Changes to a minibinder against bacterial uridine phosphorylase

The binder covered an exposed β-strand of bacterial uridine phosphorylase, together with the end of a helix and several neighbouring loops. This surface mixed charged side chains with hydrophobic ones. All structures and binding outcomes described here were computed by a predictive model, and none was measured.

Target sequence: MSVIKNKYPILERDTDKLAVIMANSAGEKNLPQKCVFAFLGETIENYASKIHAIKIDEYESIIRRYPVYKTIYKGEKVCFCESPVGAAASVQMLEFLISRGVNEIIACGSAGALLDFDENEVIIPVKALRDEGTSYHYLEPSREIGLNSKAIEAIKKASNKLGLKYVEGKTWSTDGFFRETREMVKYRIEEGCIVVEMECSALAACASFRNSVFGQILFTADTLANLDSYDRRAFGISAHEMVLKLAFEAVTM

Starting binder sequence: MLVARLRSDDGRVAELDHMEDLEIDGEERRHYRLSMPNGNRLNEIVSATVSRERVIRRARDYFERR

Co-folded model of the target and the binder:
């Protein structure tokens, strides 16, 4: 029996790599191995149009289609795309990408700050707290997951080359966007989390399960450490451009 | 190379290291890393003209805000 049983279903899993439905049932292929996997909204489509990138594939969900573009960056083939938000949805798209040939992924997007950060301070997660359900299908129960060291080093080298200020730290990956209470935030800060987002631990667990290299670049778009206010800032758009450039540099490092 | 060991009033300790020298667009830069007691690491690339004393002061300010 390969099923690992538990009192609570979220803690049950099977280690078998084969499932009833596989992401590549038709044998579809041909994505570049290197992928920039973004949570940057319209930035990806706008960038693809600007550089005349070729749409080479499309992840199709019931709700919408997510185009996958190809370009040449510093002599290397790279694909790039926008991901749906959330652990479950983004992991489905990651499974799709991996099934079509991707094996090196640098994700990039925004995160809520739990500490004071400068507006241009980049966050490189080295650990992710598993406060989401998706990673438990891919990795045995644990409080956190460490991110891939090769990916971390690539992002650090790219950041150094670009002269960017960055912090290596722990992110809090949560499914409970509207359940971040004052006491919960205090608790997560006490255990070392510096930012919060919704995908990192799940994407890392999936990539590890599929023997793929995954790294994450984050930047802050709001300040949860100042819990009395929230304002989506215009420089978040500027930060999108910086983070995208960093992601392309890192994935080709 | 350890540049400074910073101590807070509550006994926490952070360590500031000079990691390497870099050249960016023809200008010499220095990579400093501040290792926080909770395991987080702040990394800054600063102009070679910024004094070590000023870097230490910036690192202390960062550490004390957290």
């Amino acid at each position: 029996m390969s099923v690992i049983k538990n009192k609570y279903p979220i803690l049950e899993r099977d280690t078998d790599k084969l499932a009833v439905i596989m992401a590549n049932s038709a044998g579809e292929k041909n994505l570049p191995q290197k992928c920039v996997f973004a949570f940057l909204g319209e930035t990806i489509e706008n960038y693809a149009s600007k550089i005349h990138a070729i749409k080479i594939d499309e992840y199709e969900s019931i709700i919408r289609r997510y185009p996958v573009y190809k370009t040449i960056y510093k002599g290397e083939k790279v694909c790039f795309c926008e991901s749906p938000v959330g652990a479950a949805a983004s992991v489905q798209m990651l499974e799709f990408l991996i099934s079509r040939g991707v094996n090196e992924i640098i994700a990039c997007g925004s995160a809520g700050a739990l500490l004071d950060f400068d507006e241009n301070e980049v966050i490189i997660p080295v650990k992710a707290l598993r406060d989401e359900g998706t990673s438990y299908h891919y990795l045995e129960p644990s409080r956190e997951i460490g991110l891939n060291s090769k990916a971390i080093e690539a992002i650090k080298k790219a950041s150094n080359k670009l002269g960017l200020k960055y912090v290596e730290g722990k992110t809090w990956s949560t499914d409970g966007f509207f359940r971040e209470t004052r006491e919960m935030v205090k608790y997560r800060i006490e255990e070392g989390c510096i930012v919060v987002e919704m995908e990192c631990s799940a994407l890392a667990a999936c990539a590890s399960f599929r023997n793929s290299v995954f790294g994450q670049i984050l930047f802050t778009a709001d300040t949860l450490a100042n819990l009395d206010s929230y304002d989506r800032r215009a420089f978040g758009i500027s930060a999108h451009e910086m983070v995208l450039k960093l992601a392309f540099e890192a994935v080709t490092m | 190379m350890l540049v400074a060991r910073l101590r807070s009033d509550d006994g926490r300790v952070a360590e500031l290291d000079h990691m390497e020298d870099l050249e960016i667009d023809g200008e010499e830069r220095r990579h400093y890393r501040l290792s926080m007691p909770n395991g987080n690491r702040l990394n800054e690339i600063v102009s070679a003209t910024v004094s070590r004393e000023r870097v230490i002061r910036r690192a202390r300010d960062y550490f004390e805000r957290r």

In the starting model, the binder's fourth strand paired with the target strand, with backbone hydrogen bonds from binder R41 and N43 to target E168 and Y166, respectively. The binder's helix and C-terminus lay beside target L115, D116 and E121. Each design was made from the parent, meaning the best design up to that point.

1. Changing E to K at position 44 made the design rank far worse. In the parent, this fourth-strand glutamate lay against target K165 and formed a salt bridge with it. The lysine variant could not be placed reliably on the target. Repulsion between the two lysines was a plausible cause, and E44 stayed.

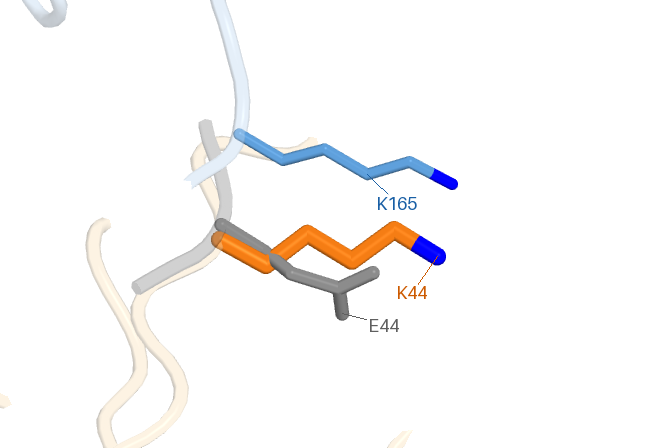
E to K at position 44 beside target K165, with the old side chain in gray, the new one in orange and the target in blue. Each close-up shows one of several predicted models, with close polar atoms joined by dashes; the description keeps to bonds found in a majority of the models.

2. With L to Q at position 42, the design ranked worse. The leucine, also on the fourth strand, had rested against target K165, whereas glutamine left the binding arrangement uncertain. A polar amide was probably a poorer partner for the hydrocarbon stem of that lysine. The parent was retained.

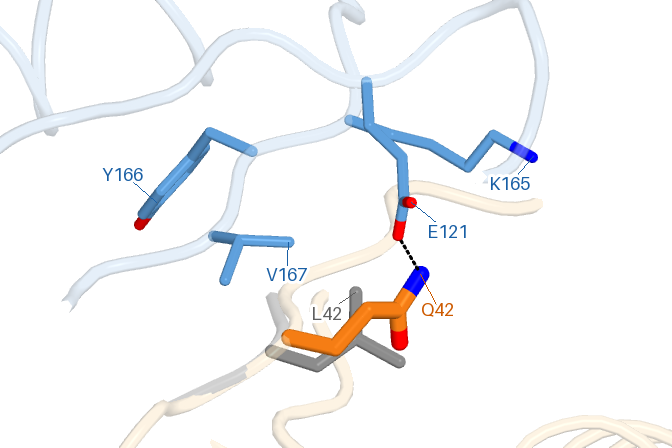
L to Q at position 42, with target E121, K165, Y166 and V167.

3. The change of N to L at position 38 ranked far worse and was dropped. This loop asparagine had no consistent contact with the target, yet the model found no dependable placement for the variant. The contacts did not explain the loss.

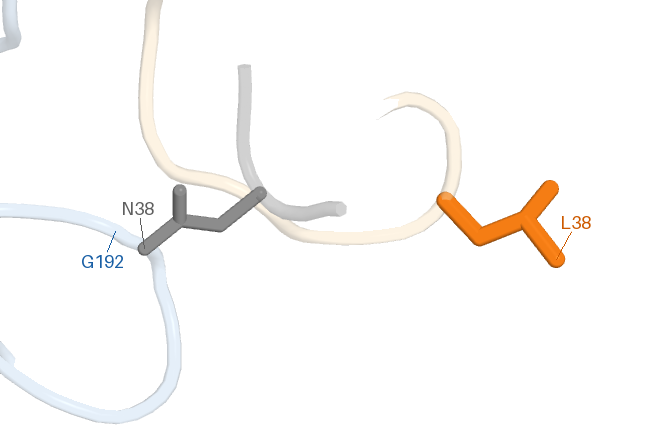
N to L at position 38, overlaid on the parent's pose near target G192.

4. Changing R to E at position 66 was expected to enhance affinity. The binder's terminal arginine had touched target L115 and hydrogen-bonded to the backbone of target D116. Glutamate kept only the L115 contact, so no new interaction accounted for the gain, and the hydrogen bond appeared dispensable. This design became the parent.

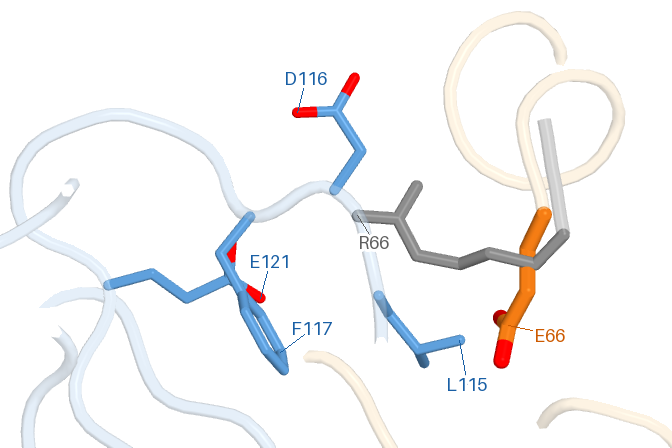
R to E at position 66, with target L115, D116, F117 and E121.

5. The design with N to S at position 40 ranked far better. The fourth-strand asparagine had only grazed several target residues, including V167, G169 and I194, while serine settled against I194. The smaller side chain may have fitted this spot more easily. Elsewhere, binder R65 gained contact with target D116, binder E44 lost its salt bridge to target K165, and binder Y62 lost its hydrogen bond to target E121. S40 was carried forward with E66.

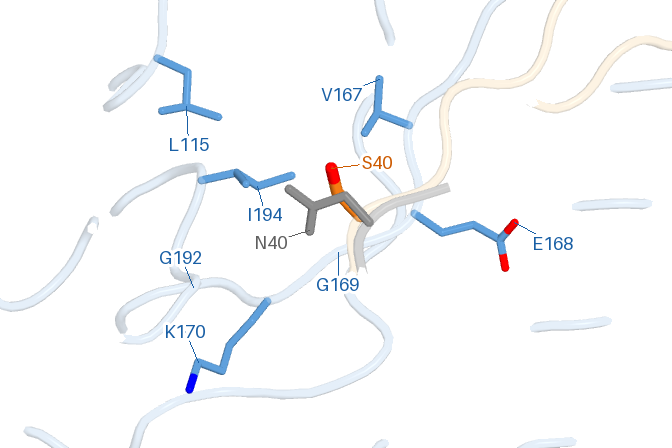
N to S at position 40, among target residues including L115, V167, G169 and I194.

6. After N to H at position 43, the ranking was about the same. Histidine preserved the asparagine's backbone pairing and packing with target Y166 and its hydrogen bond to target E168. It added a hydrogen bond to Y166 and packing against E168, apparently without net benefit. The parent kept N43.

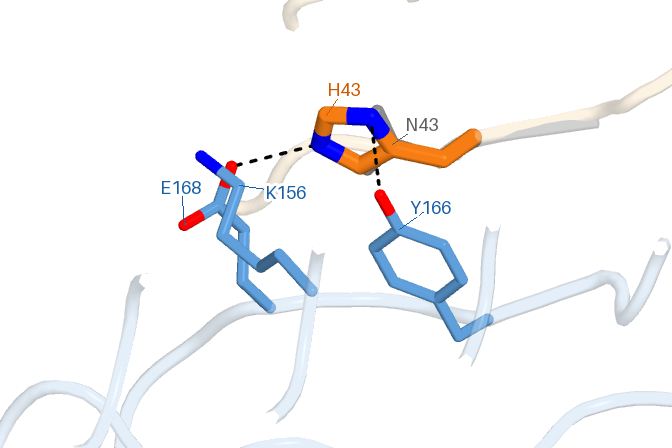
N to H at position 43, with target K156, Y166 and E168.

7. Changing I to V at position 24 left predicted affinity essentially unchanged. On the binder's second strand, isoleucine had skimmed target residues N160 through G163, and valine rested against G163. Either branched hydrophobic side chain seemed adequate here, and the change was not kept.

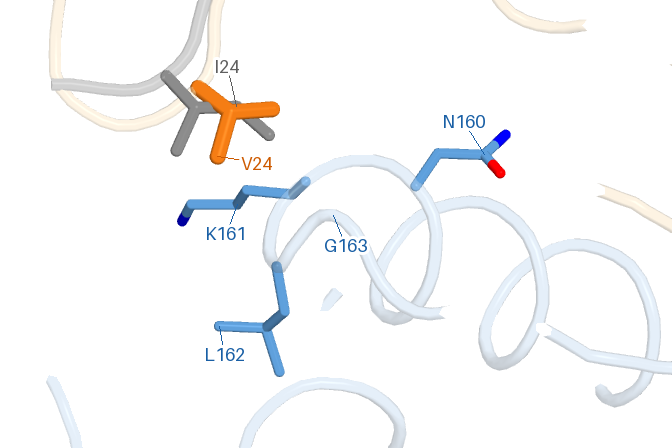
I to V at position 24, with target N160, K161, L162 and G163.

8. With N to Y at position 43, the design ranked far worse. Tyrosine retained the backbone bond to target Y166 and the hydrogen bond to target E168, while adding packing on E168 and both packing and a hydrogen bond with target K156. Binder L42 and Y62 also gained contacts with target E121. However, binder S40, R41 and L42 lost their packing against target I194, E168 and V167, respectively. The ring, larger than histidine's, may have shifted the paired strand out of its seat. The parent stood.

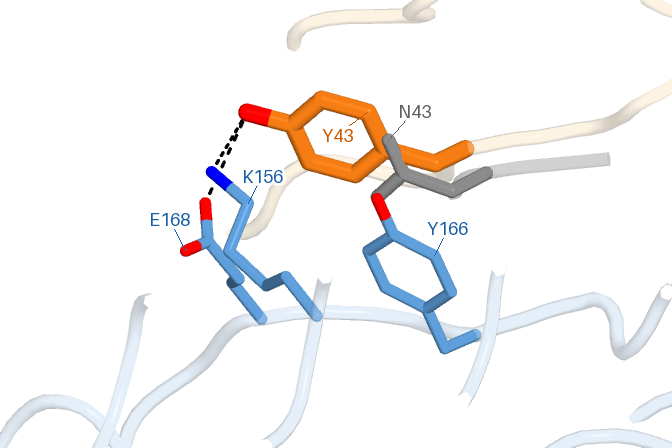
N to Y at position 43, with target K156, Y166 and E168.

9. The change of R to K at position 41 ranked level with the parent. Both residues lay against target E168 and formed the same backbone hydrogen bond with it, consistent with an exchange between long, positively charged side chains. R41 remained.

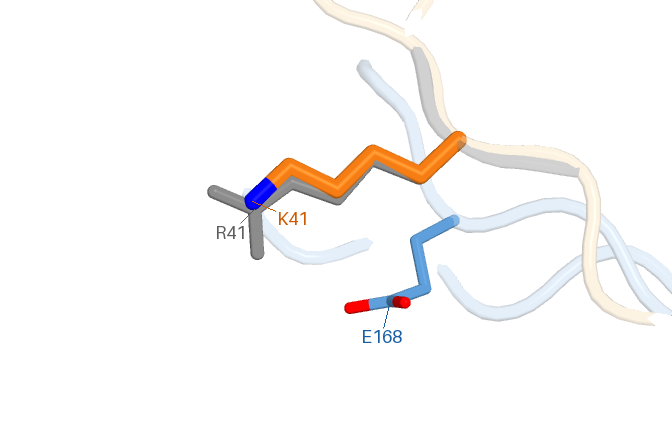
R to K at position 41, beside target E168.

10. Changing R to K at position 65 was expected to have little effect on affinity. At this helix position, lysine lost the arginine's hydrogen bond to the backbone of target D116, but kept the packing on D116 and the salt bridge to target D118. Either positive side chain appeared to suit this acidic loop, and the parent kept R65.

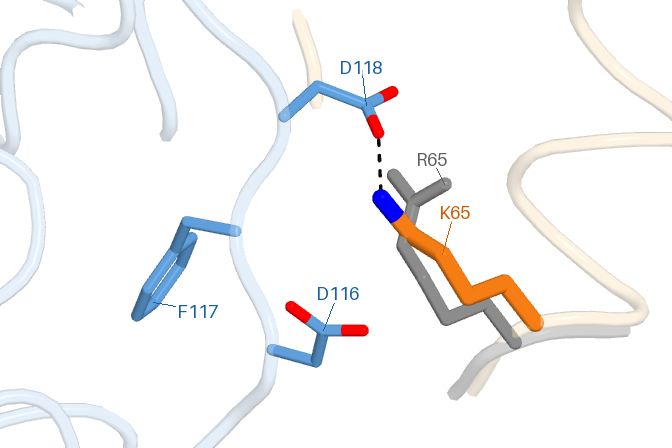
R to K at position 65, with target D116, F117 and D118.

11. The design with R to M at position 41 ranked about the same. Methionine gave up the positive charge and the packing against target E168, while the backbone hydrogen bond persisted. Together with the lysine result, this suggested that the position contributed mainly through its backbone. The change was not adopted.

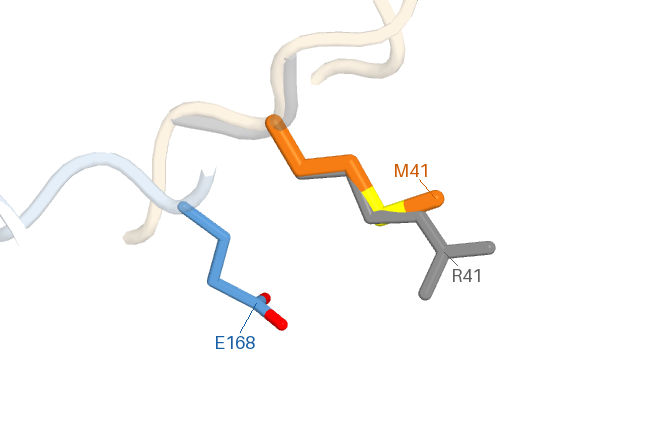
R to M at position 41, beside target E168.

12. Changing S to L at position 40 was expected to reduce affinity. Leucine touched target I194, as serine had, and also reached target F117 and V167, but binder L42 lost its own contact with V167. Since asparagine and leucine both ranked below serine, the site probably suited a small residue that left room for its neighbours. S40 stayed.

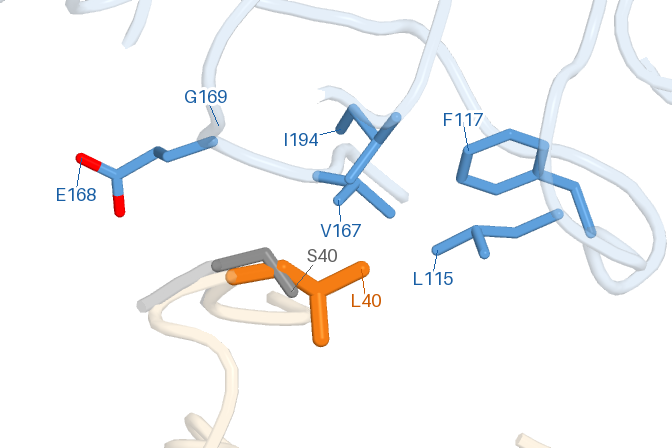
S to L at position 40, among target residues including F117, V167 and I194.

13. With I to T at position 45, the design ranked worse and was set aside. The fourth-strand isoleucine had packed against target N160 and G163, where the target helix gave way to a loop, and threonine hardly reached them. Binder I24 gained contact with target K161, while binder R65 lost its packing on target D116. The smaller, more polar side chain likely covered the helix end less well.

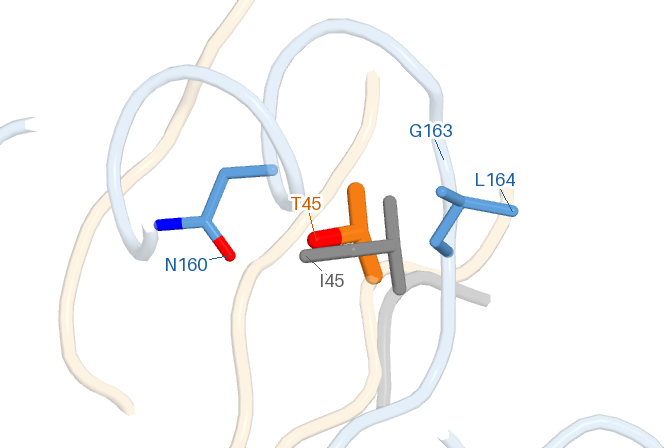
I to T at position 45, with target N160, G163 and L164.

14. The change of E to M at position 66 ranked better. In this parent, glutamate only brushed target L115, whereas methionine lay against target L115, D116 and F117. Binder Y62 also gained packing on target F117 and E121 and recovered its hydrogen bond to E121. A flexible, uncharged side chain plausibly matched the target's leucine and phenylalanine better than either arginine or glutamate had. This design became the parent.

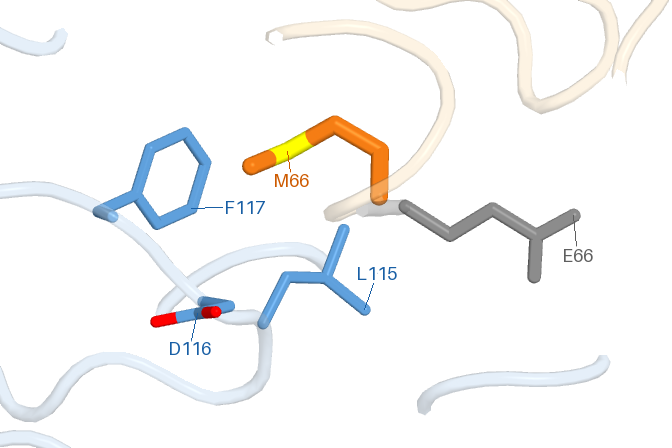
E to M at position 66, with target L115, D116 and F117.

15. Changing N to H at position 43, now alongside M66, left the ranking about where it was. Histidine again kept the asparagine's interactions and added a hydrogen bond to target Y166 and packing on target E168. As in design 6, the extra contacts brought no clear advantage, and N43 was retained.

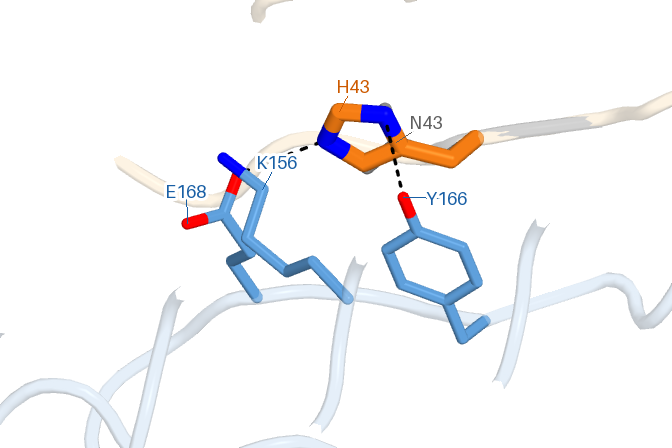
N to H at position 43, shown with target K156, Y166 and E168.

The best design overall was design 14, which ranked far better than the start and had a confidently predicted interface. It carried N to S at position 40 and R to M at position 66, the latter reached by way of glutamate.

Final binder sequence: MLVARLRSDDGRVAELDHMEDLEIDGEERRHYRLSMPNGSRLNEIVSATVSRERVIRRARDYFERM

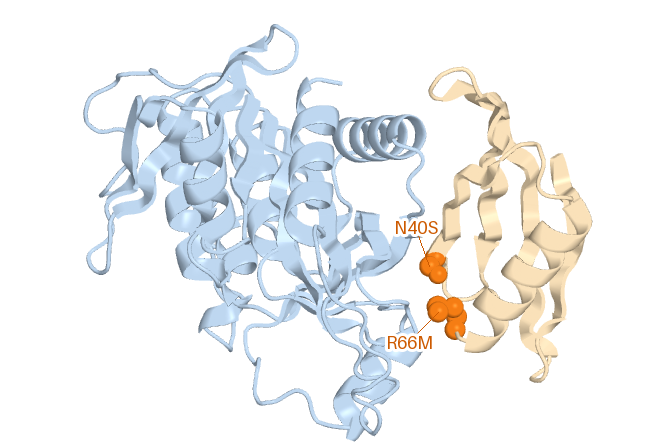
The whole final complex, with the target in pale blue, the binder in pale orange and the changed binder side chains, S40 and M66, as orange spheres.

The predictions favored a binder strand paired through positions 41 and 43 with the backbone of target E168 and Y166. Position 41 accepted arginine, lysine or methionine, and position 43 accepted asparagine or histidine. Around this pairing, they favored a small serine at 40 against target I194, a hydrophobic leucine at 42 against target K165 and V167, and isoleucine at 45 over target N160 and G163. At the binder's C-terminal end, either arginine or lysine served at 65 beside target D118, and nonpolar methionine did best at 66 against target L115 and F117, with binder Y62 contacting target F117 and E121 nearby.

The changes to avoid, by these predictions, were larger residues at 40, tyrosine at 43, polar replacements at 42 and 45, lysine at 44 facing target K165, and leucine at loop position 38. Added contacts appeared to be a poor trade when they cost the paired strand its existing packing.